Student: The target is a bacterial HTH arsR-type domain-containing protein, with the sequence MQLEEVAKALKELGHPTRLFIFKHLVKAGEQGLPVGDLQKQLGIPASTLSHHISALVSVGLVKQNRESRTLMCVSQYEILEAIIEFLREECCVNSKK

The starting minibinder is GNEEEEEGGYVVRTRPLPDRWVEGVLSHNGRELVRIRAEIPPDDDDEEALKNPEYLINFIPNLFALHYDKIAERYPDVDFDEVKFVYIVQQ

Predicted complex (target, then binder):
Amino acid sequence: MQLEEVAKALKELGHPTRLFIFKHLVKAGEQGLPVGDLQKQLGIPASTLSHHISALVSVGLVKQNRESRTLMCVSQYEILEAIIEFLREECCVNSKK
Amino acid sequence: GNEEEEEGGYVVRTRPLPDRWVEGVLSHNGRELVRIRAEIPPDDDDEEALKNPEYLINFIPNLFALHYDKIAERYPDVDFDEVKFVYIVQQ
């Protein structure tokens, strides 16, 4: 990932509600959660939840799949790993022994 | 003007809307089923995200999904795999 992409993703995660959503989806794993289940867990208005999920989707941290009347939300583990690797890579290369 | 793009069950159109408002129409076979107009919350929103067309494409389906039980009760015979979203974005 490039610096700009990582910065945008981290900026969106820097909101308490979006971080909470992302952590719930990480706990759910590859199966994800229906958007309705997220609303029940958070107890927030539909437009508020929709805004936060859409922000996470816009930076690639979440993907959604519509299955008839169900909209599934899935955290993107590969994107999470790429962000972590960006932050870790070249650790200490300029350090003296 | 009106821009129409039909892909993956959605159509995008433009017309004047109040700032931070979005409008979406759920349709089936050209028939309007439900129209939702909502204000994007004035919370810690990223202005850049609000200008991203992918934001709008996801915001409206999430709103409909969170109301599907009521919509399905009103239109019990509609196959929700065949519905289309019409997105109305700010000009």

All structures and binding outcomes here are predicted by computation, not measured. What does editing the binder with Ala65Leu/Val83Trp do?

Tutor: It is predicted to be neutral, so the starting design remains the parent, the best so far. Helical Ala65 rests against target Leu71, and loop residue Val83 grazes target Arg66. The bulkier pair yields no reliable pose, so its contacts are unknown.

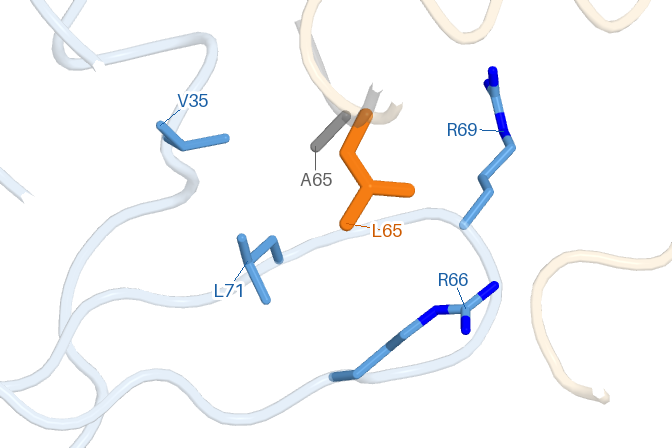
Ala65Leu near target Arg66 and Leu71, with the old side chain gray, the new one orange and target residues blue. Here and below, any dashes link polar atoms that lie close in one sampled model; the discussion ignores those that don't recur across predictions.

Student: What about Tyr55Ser/Asn62Tyr?

Tutor: The calculation disfavors it. In the binder's third helix, Tyr55 hydrogen-bonds to target His51, and Asn62 to target Gln64. Both bonds may be lost, but the new pose is too uncertain to tell.

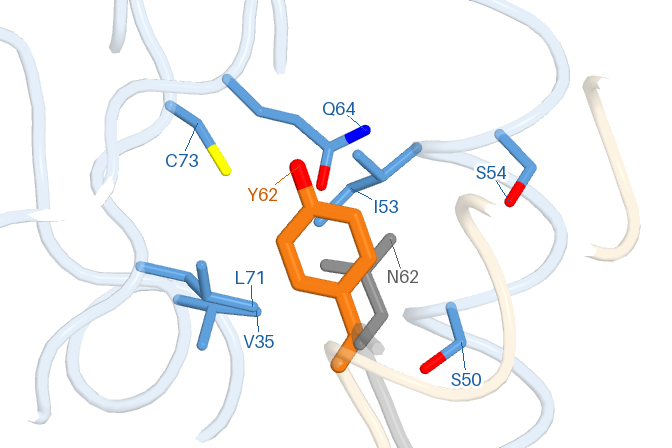
Asn62Tyr among target Ser50, Ile53, Gln64 and Leu71.

Student: And Phe59Leu/Leu66Phe, in that same helix?

Tutor: The prediction is essentially unchanged, and the parent stays. Leu59 keeps target Ser50 but loses Ser47 and His51, while Phe66 keeps target Val35, Gln39 and Ala46 but loses Leu49. New contacts elsewhere, including a salt bridge from binder Asp69 to target Arg69, may compensate.

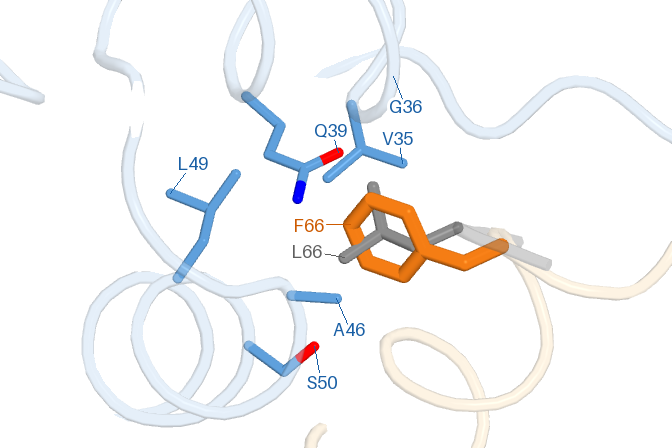
Leu66Phe beside target Val35, Gln39, Ala46 and Leu49.

Student: How does Glu39Gln/Asp81Ser fare?

Tutor: It is favored by the calculation and becomes the parent. Binder strand position 39 only brushes target Ser47 either way. Asp81 hydrogen-bonds to the backbone of target Ser68, whereas Ser81 pairs with it backbone to backbone and touches target Glu67. Removing a negative charge near that glutamate may help, though neither edit is tested alone. Binder Asp45 also gains a salt bridge to target Lys11.

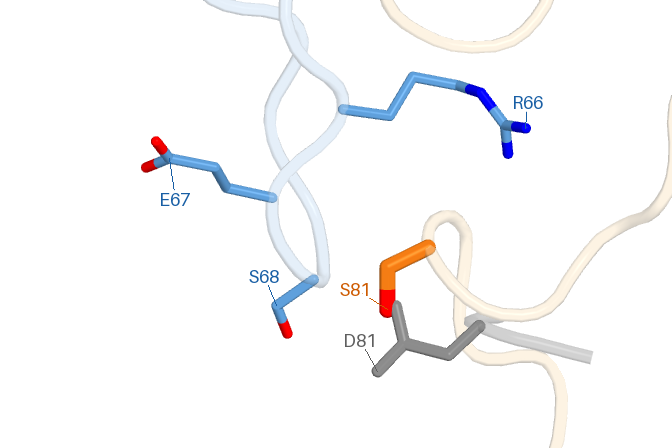
Asp81Ser beside target Arg66, Glu67 and Ser68.

Student: What does Val83Ile do?

Tutor: It comes out neutral in the prediction and is not kept. Both residues make a backbone hydrogen bond with target Arg66, to which an extra methyl group probably adds little.

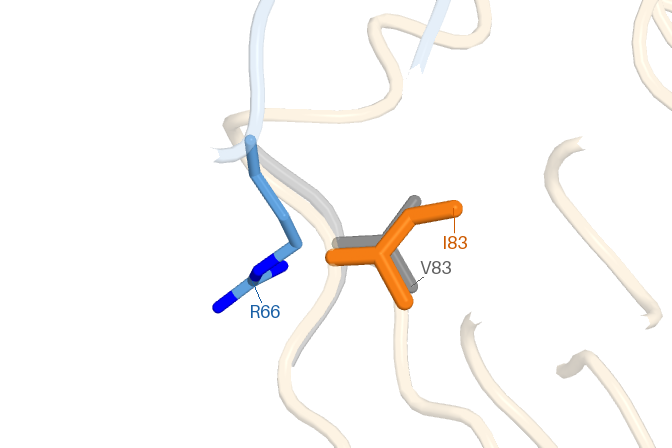
Val83Ile next to target Arg66.

Student: And Gln39Glu/Asn58Thr?

Tutor: The calculation sees no real difference, so the parent stands. Thr58 keeps asparagine's contact with target Val57 and adds Ser54, while binder Asp45 loses its salt bridge. Restoring binder Glu39 without evident cost hints that Ser81 matters more in the earlier pair, although Thr58 could mask a loss.

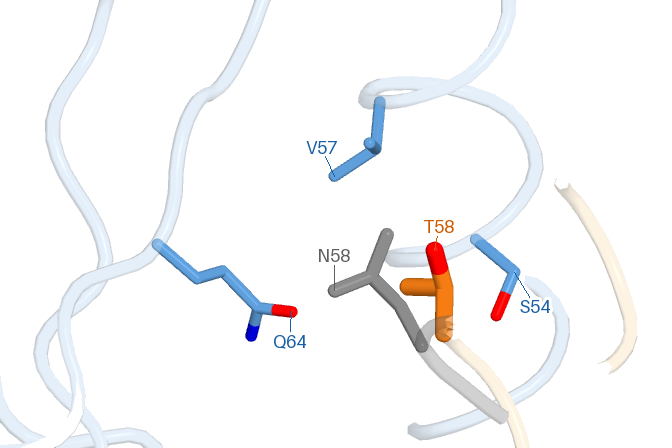
Asn58Thr near target Ser54, Val57 and Gln64.

Student: What happens with Phe80Pro?

Tutor: It is predicted to be deleterious. Loop residue Phe80 lies against target Arg66, Thr70 and Leu71, with backbone hydrogen bonds to Arg66 and Ser68. Proline touches only target Arg69. Lacking both an aromatic ring and a backbone NH, it probably cannot hold the same arrangement.

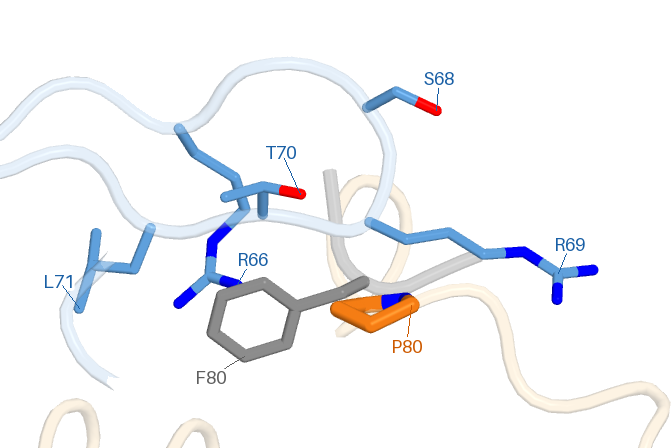
Phe80Pro beside target Arg66, Ser68, Arg69, Thr70 and Leu71.

Student: How about Leu63Ile?

Tutor: Predicted binding holds level, and leucine stays. Both isomers sit against target Ala46, Ser47 and Ser50, suggesting that this helical position accepts either hydrophobic shape.

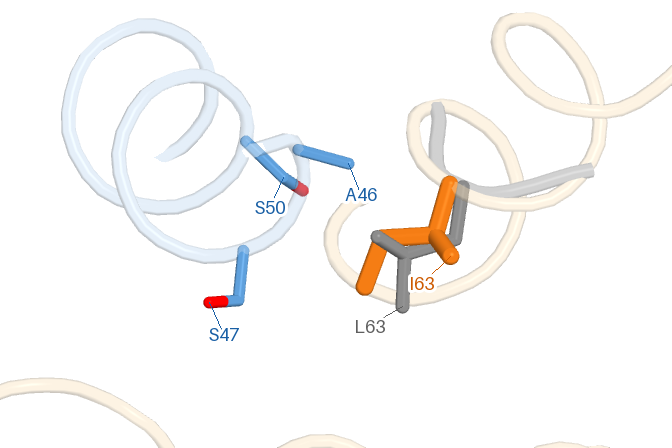
Leu63Ile against target Ala46, Ser47 and Ser50.

Student: And Tyr68Ala/Phe80Leu?

Tutor: This design is disfavored by the calculation. Ala68 hardly reaches target Arg69, which the tyrosine leans on. Leu80 touches that arginine and keeps the backbone bond to target Ser68, but gives up Arg66, Thr70 and Leu71. Flat rings often suit arginine-rich surfaces, so losing either could contribute.

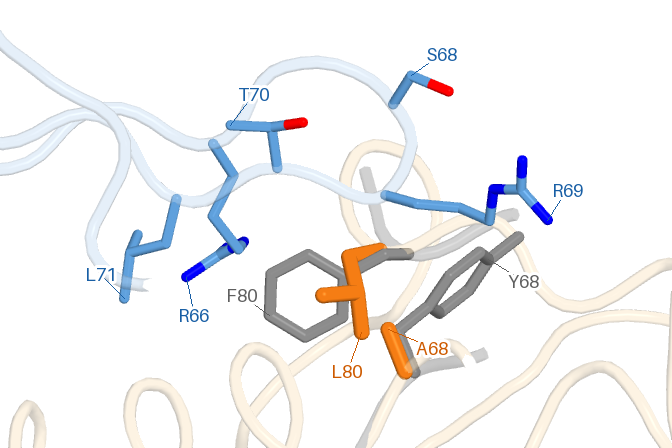
Tyr68Ala/Phe80Leu around target Arg66, Arg69, Thr70 and Leu71.

Student: What comes of Ile40Glu/Leu63Lys?

Tutor: It is predicted to be strongly deleterious. In the parent, loop residue Ile40 contacts target His51, and Leu63 covers target Ala46, Ser47 and Ser50. Burying charges there would plausibly be costly, but no dependable pose emerges to confirm it.

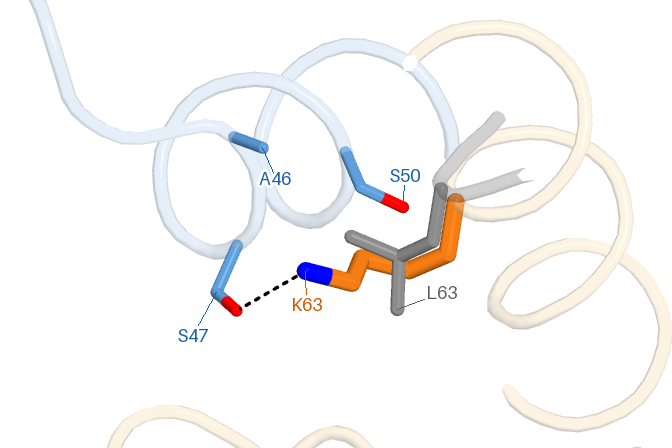
Leu63Lys by target Ala46, Ser47 and Ser50.

Student: What about Tyr55Gln/Pro61Glu?

Tutor: The calculation strongly favors it, making it the new parent. Gln55 trades tyrosine's hydrogen bond to target His51 for one to Ser54, and also touches target Ser58. Pro61 scarcely meets target Leu71, whereas Glu61 rests on it and forms a salt bridge with target Arg66. Replacing proline may also steady the helix, and binder Asn58 gains a hydrogen bond to target Gln64. The two edits' shares cannot be separated.

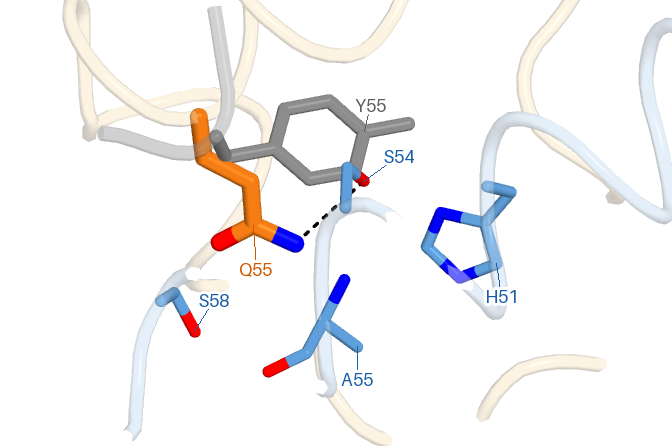
Tyr55Gln near target His51, Ser54 and Ser58.

Student: And Asp45Ser?

Tutor: It is predicted to be beneficial and is carried forward. In the current parent, loop residue Asp45 has no stable partner. Serine hydrogen-bonds to target Glu12, which aspartate would tend to repel, and binder Asp44 gains a backbone hydrogen bond with target Lys11.

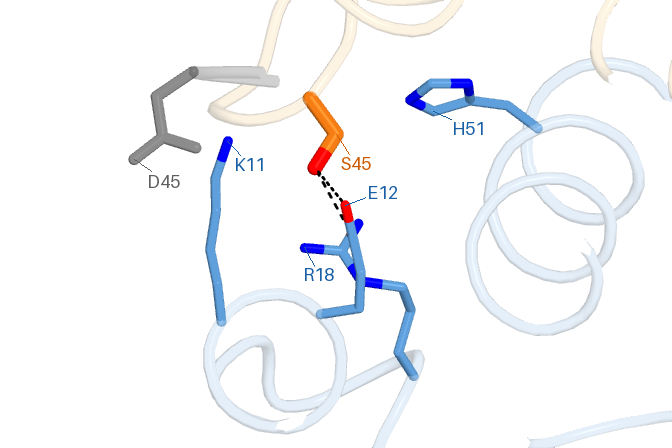
Asp45Ser near target Lys11, Glu12 and Arg18, with the old binder laid onto the new pose.

Student: How does Asn58Asp/Phe85Met do?

Tutor: It is heavily disfavored by the calculation. Asp58 keeps target Ser54 but loses Val57 and the hydrogen bond to Gln64, perhaps because it lacks asparagine's donor group. On a binder strand, Met85 loses phenylalanine's contact with target Arg66. Binder Glu61 and Asn62 also slip off target Leu71. Either edit could be responsible.

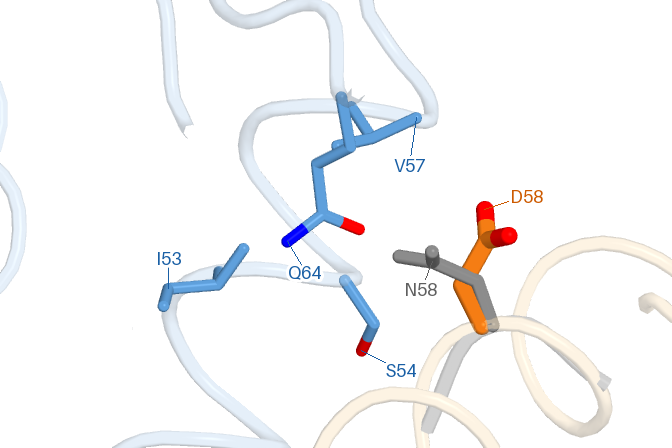
Asn58Asp near target Ser54, Val57 and Gln64.

Student: What does Asp43Tyr do?

Tutor: The predicted effect is deleterious. Loop residue Asp43 forms a salt bridge with target Arg18 and a hydrogen bond with His51. Tyrosine merely skims these and target His15 and His52, suggesting that a compact negative charge suits the site better than a ring.

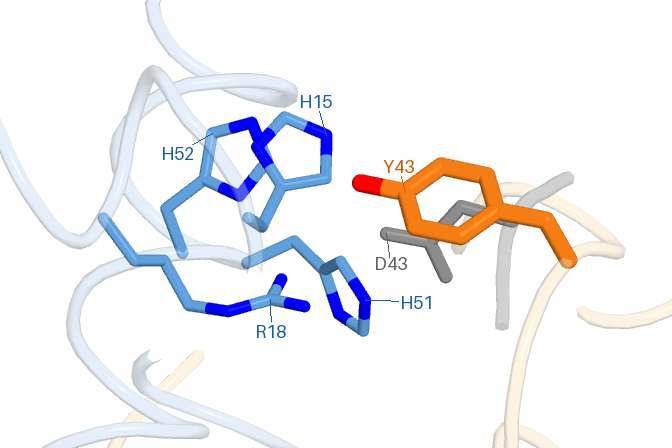
Asp43Tyr among target His15, Arg18, His51 and His52.

Student: And its neighbor, Asp44Met?

Tutor: The calculation strongly disfavors it. Asp44 bridges to target Arg18 and holds Lys11 through packing and a backbone hydrogen bond. Methionine just grazes target His51. The polar contacts of binder Asp43, Ser45 and Gln55 weaken too, so Asp44 probably anchors the loop.

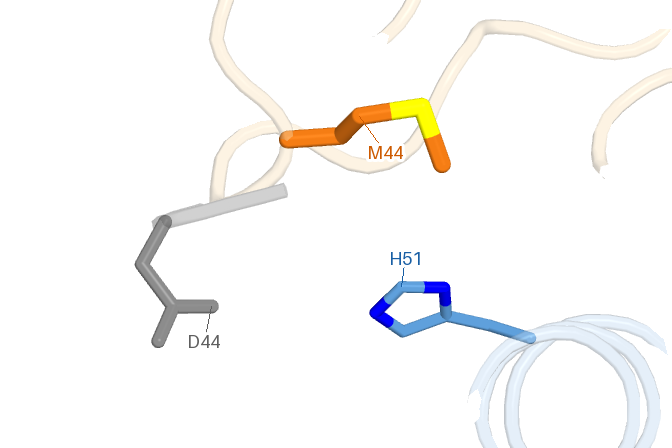
Asp44Met near target His51, with the old binder laid onto the new pose.

Student: What about Asp44Thr/Gln55Thr?

Tutor: It is predicted to be deleterious. Thr44 loses the bridge to target Arg18 and only brushes Lys11. Thr55, shorter than glutamine, hardly reaches target Ser54 and Ser58. This fits a need for charge at binder position 44, though both edits may contribute.

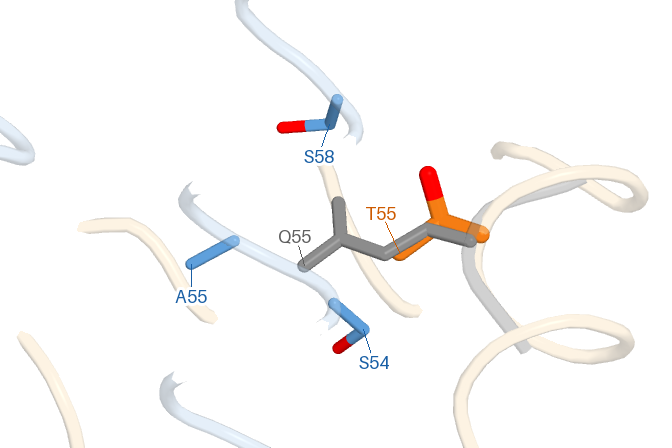
Gln55Thr near target Ser54, Ala55 and Ser58.

Student: Which design is best overall?

Tutor: The one combining Glu39Gln/Asp45Ser/Tyr55Gln/Pro61Glu/Asp81Ser. It is strongly favored over the start by the calculation, with a confidently modelled interface. Its sequence is GNEEEEEGGYVVRTRPLPDRWVEGVLSHNGRELVRIRAQIPPDDSDEEALKNPEQLINFIENLFALHYDKIAERYPDVDFSEVKFVYIVQQ

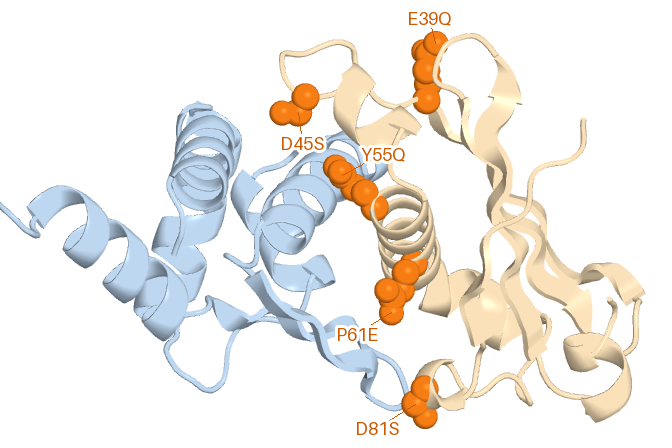
The final complex, with the target pale blue, the binder pale orange and side chains that differ from the start as orange spheres.

Student: So what does this target want from a binder?

Tutor: The predictions favor aspartates at binder positions 43 and 44, facing target Arg18, and an uncharged serine at 45, facing target Glu12.

Along the third helix, the favored design has hydrogen-bonding amides at 55, 58 and 62 for target Ser54 and Gln64, and glutamate at 61 for target Arg66. Hydrophobic residues at binder positions 59, 63 and 66 cover the target's Ala46 to His51 stretch, with some freedom of shape. Binder Phe80, Phe85 and Tyr68 lay rings against target Arg66 and Arg69, while binder residues 80, 81 and 83 supply backbone hydrogen bonds.

The predictions argue against removing the charge at binder position 43 or 44, or putting proline at 80. From paired edits, and so less certainly, they also discourage charges at 40, 58 and 63, short side chains at 55, a bulky ring at 62, and losing the rings that meet the target's arginines.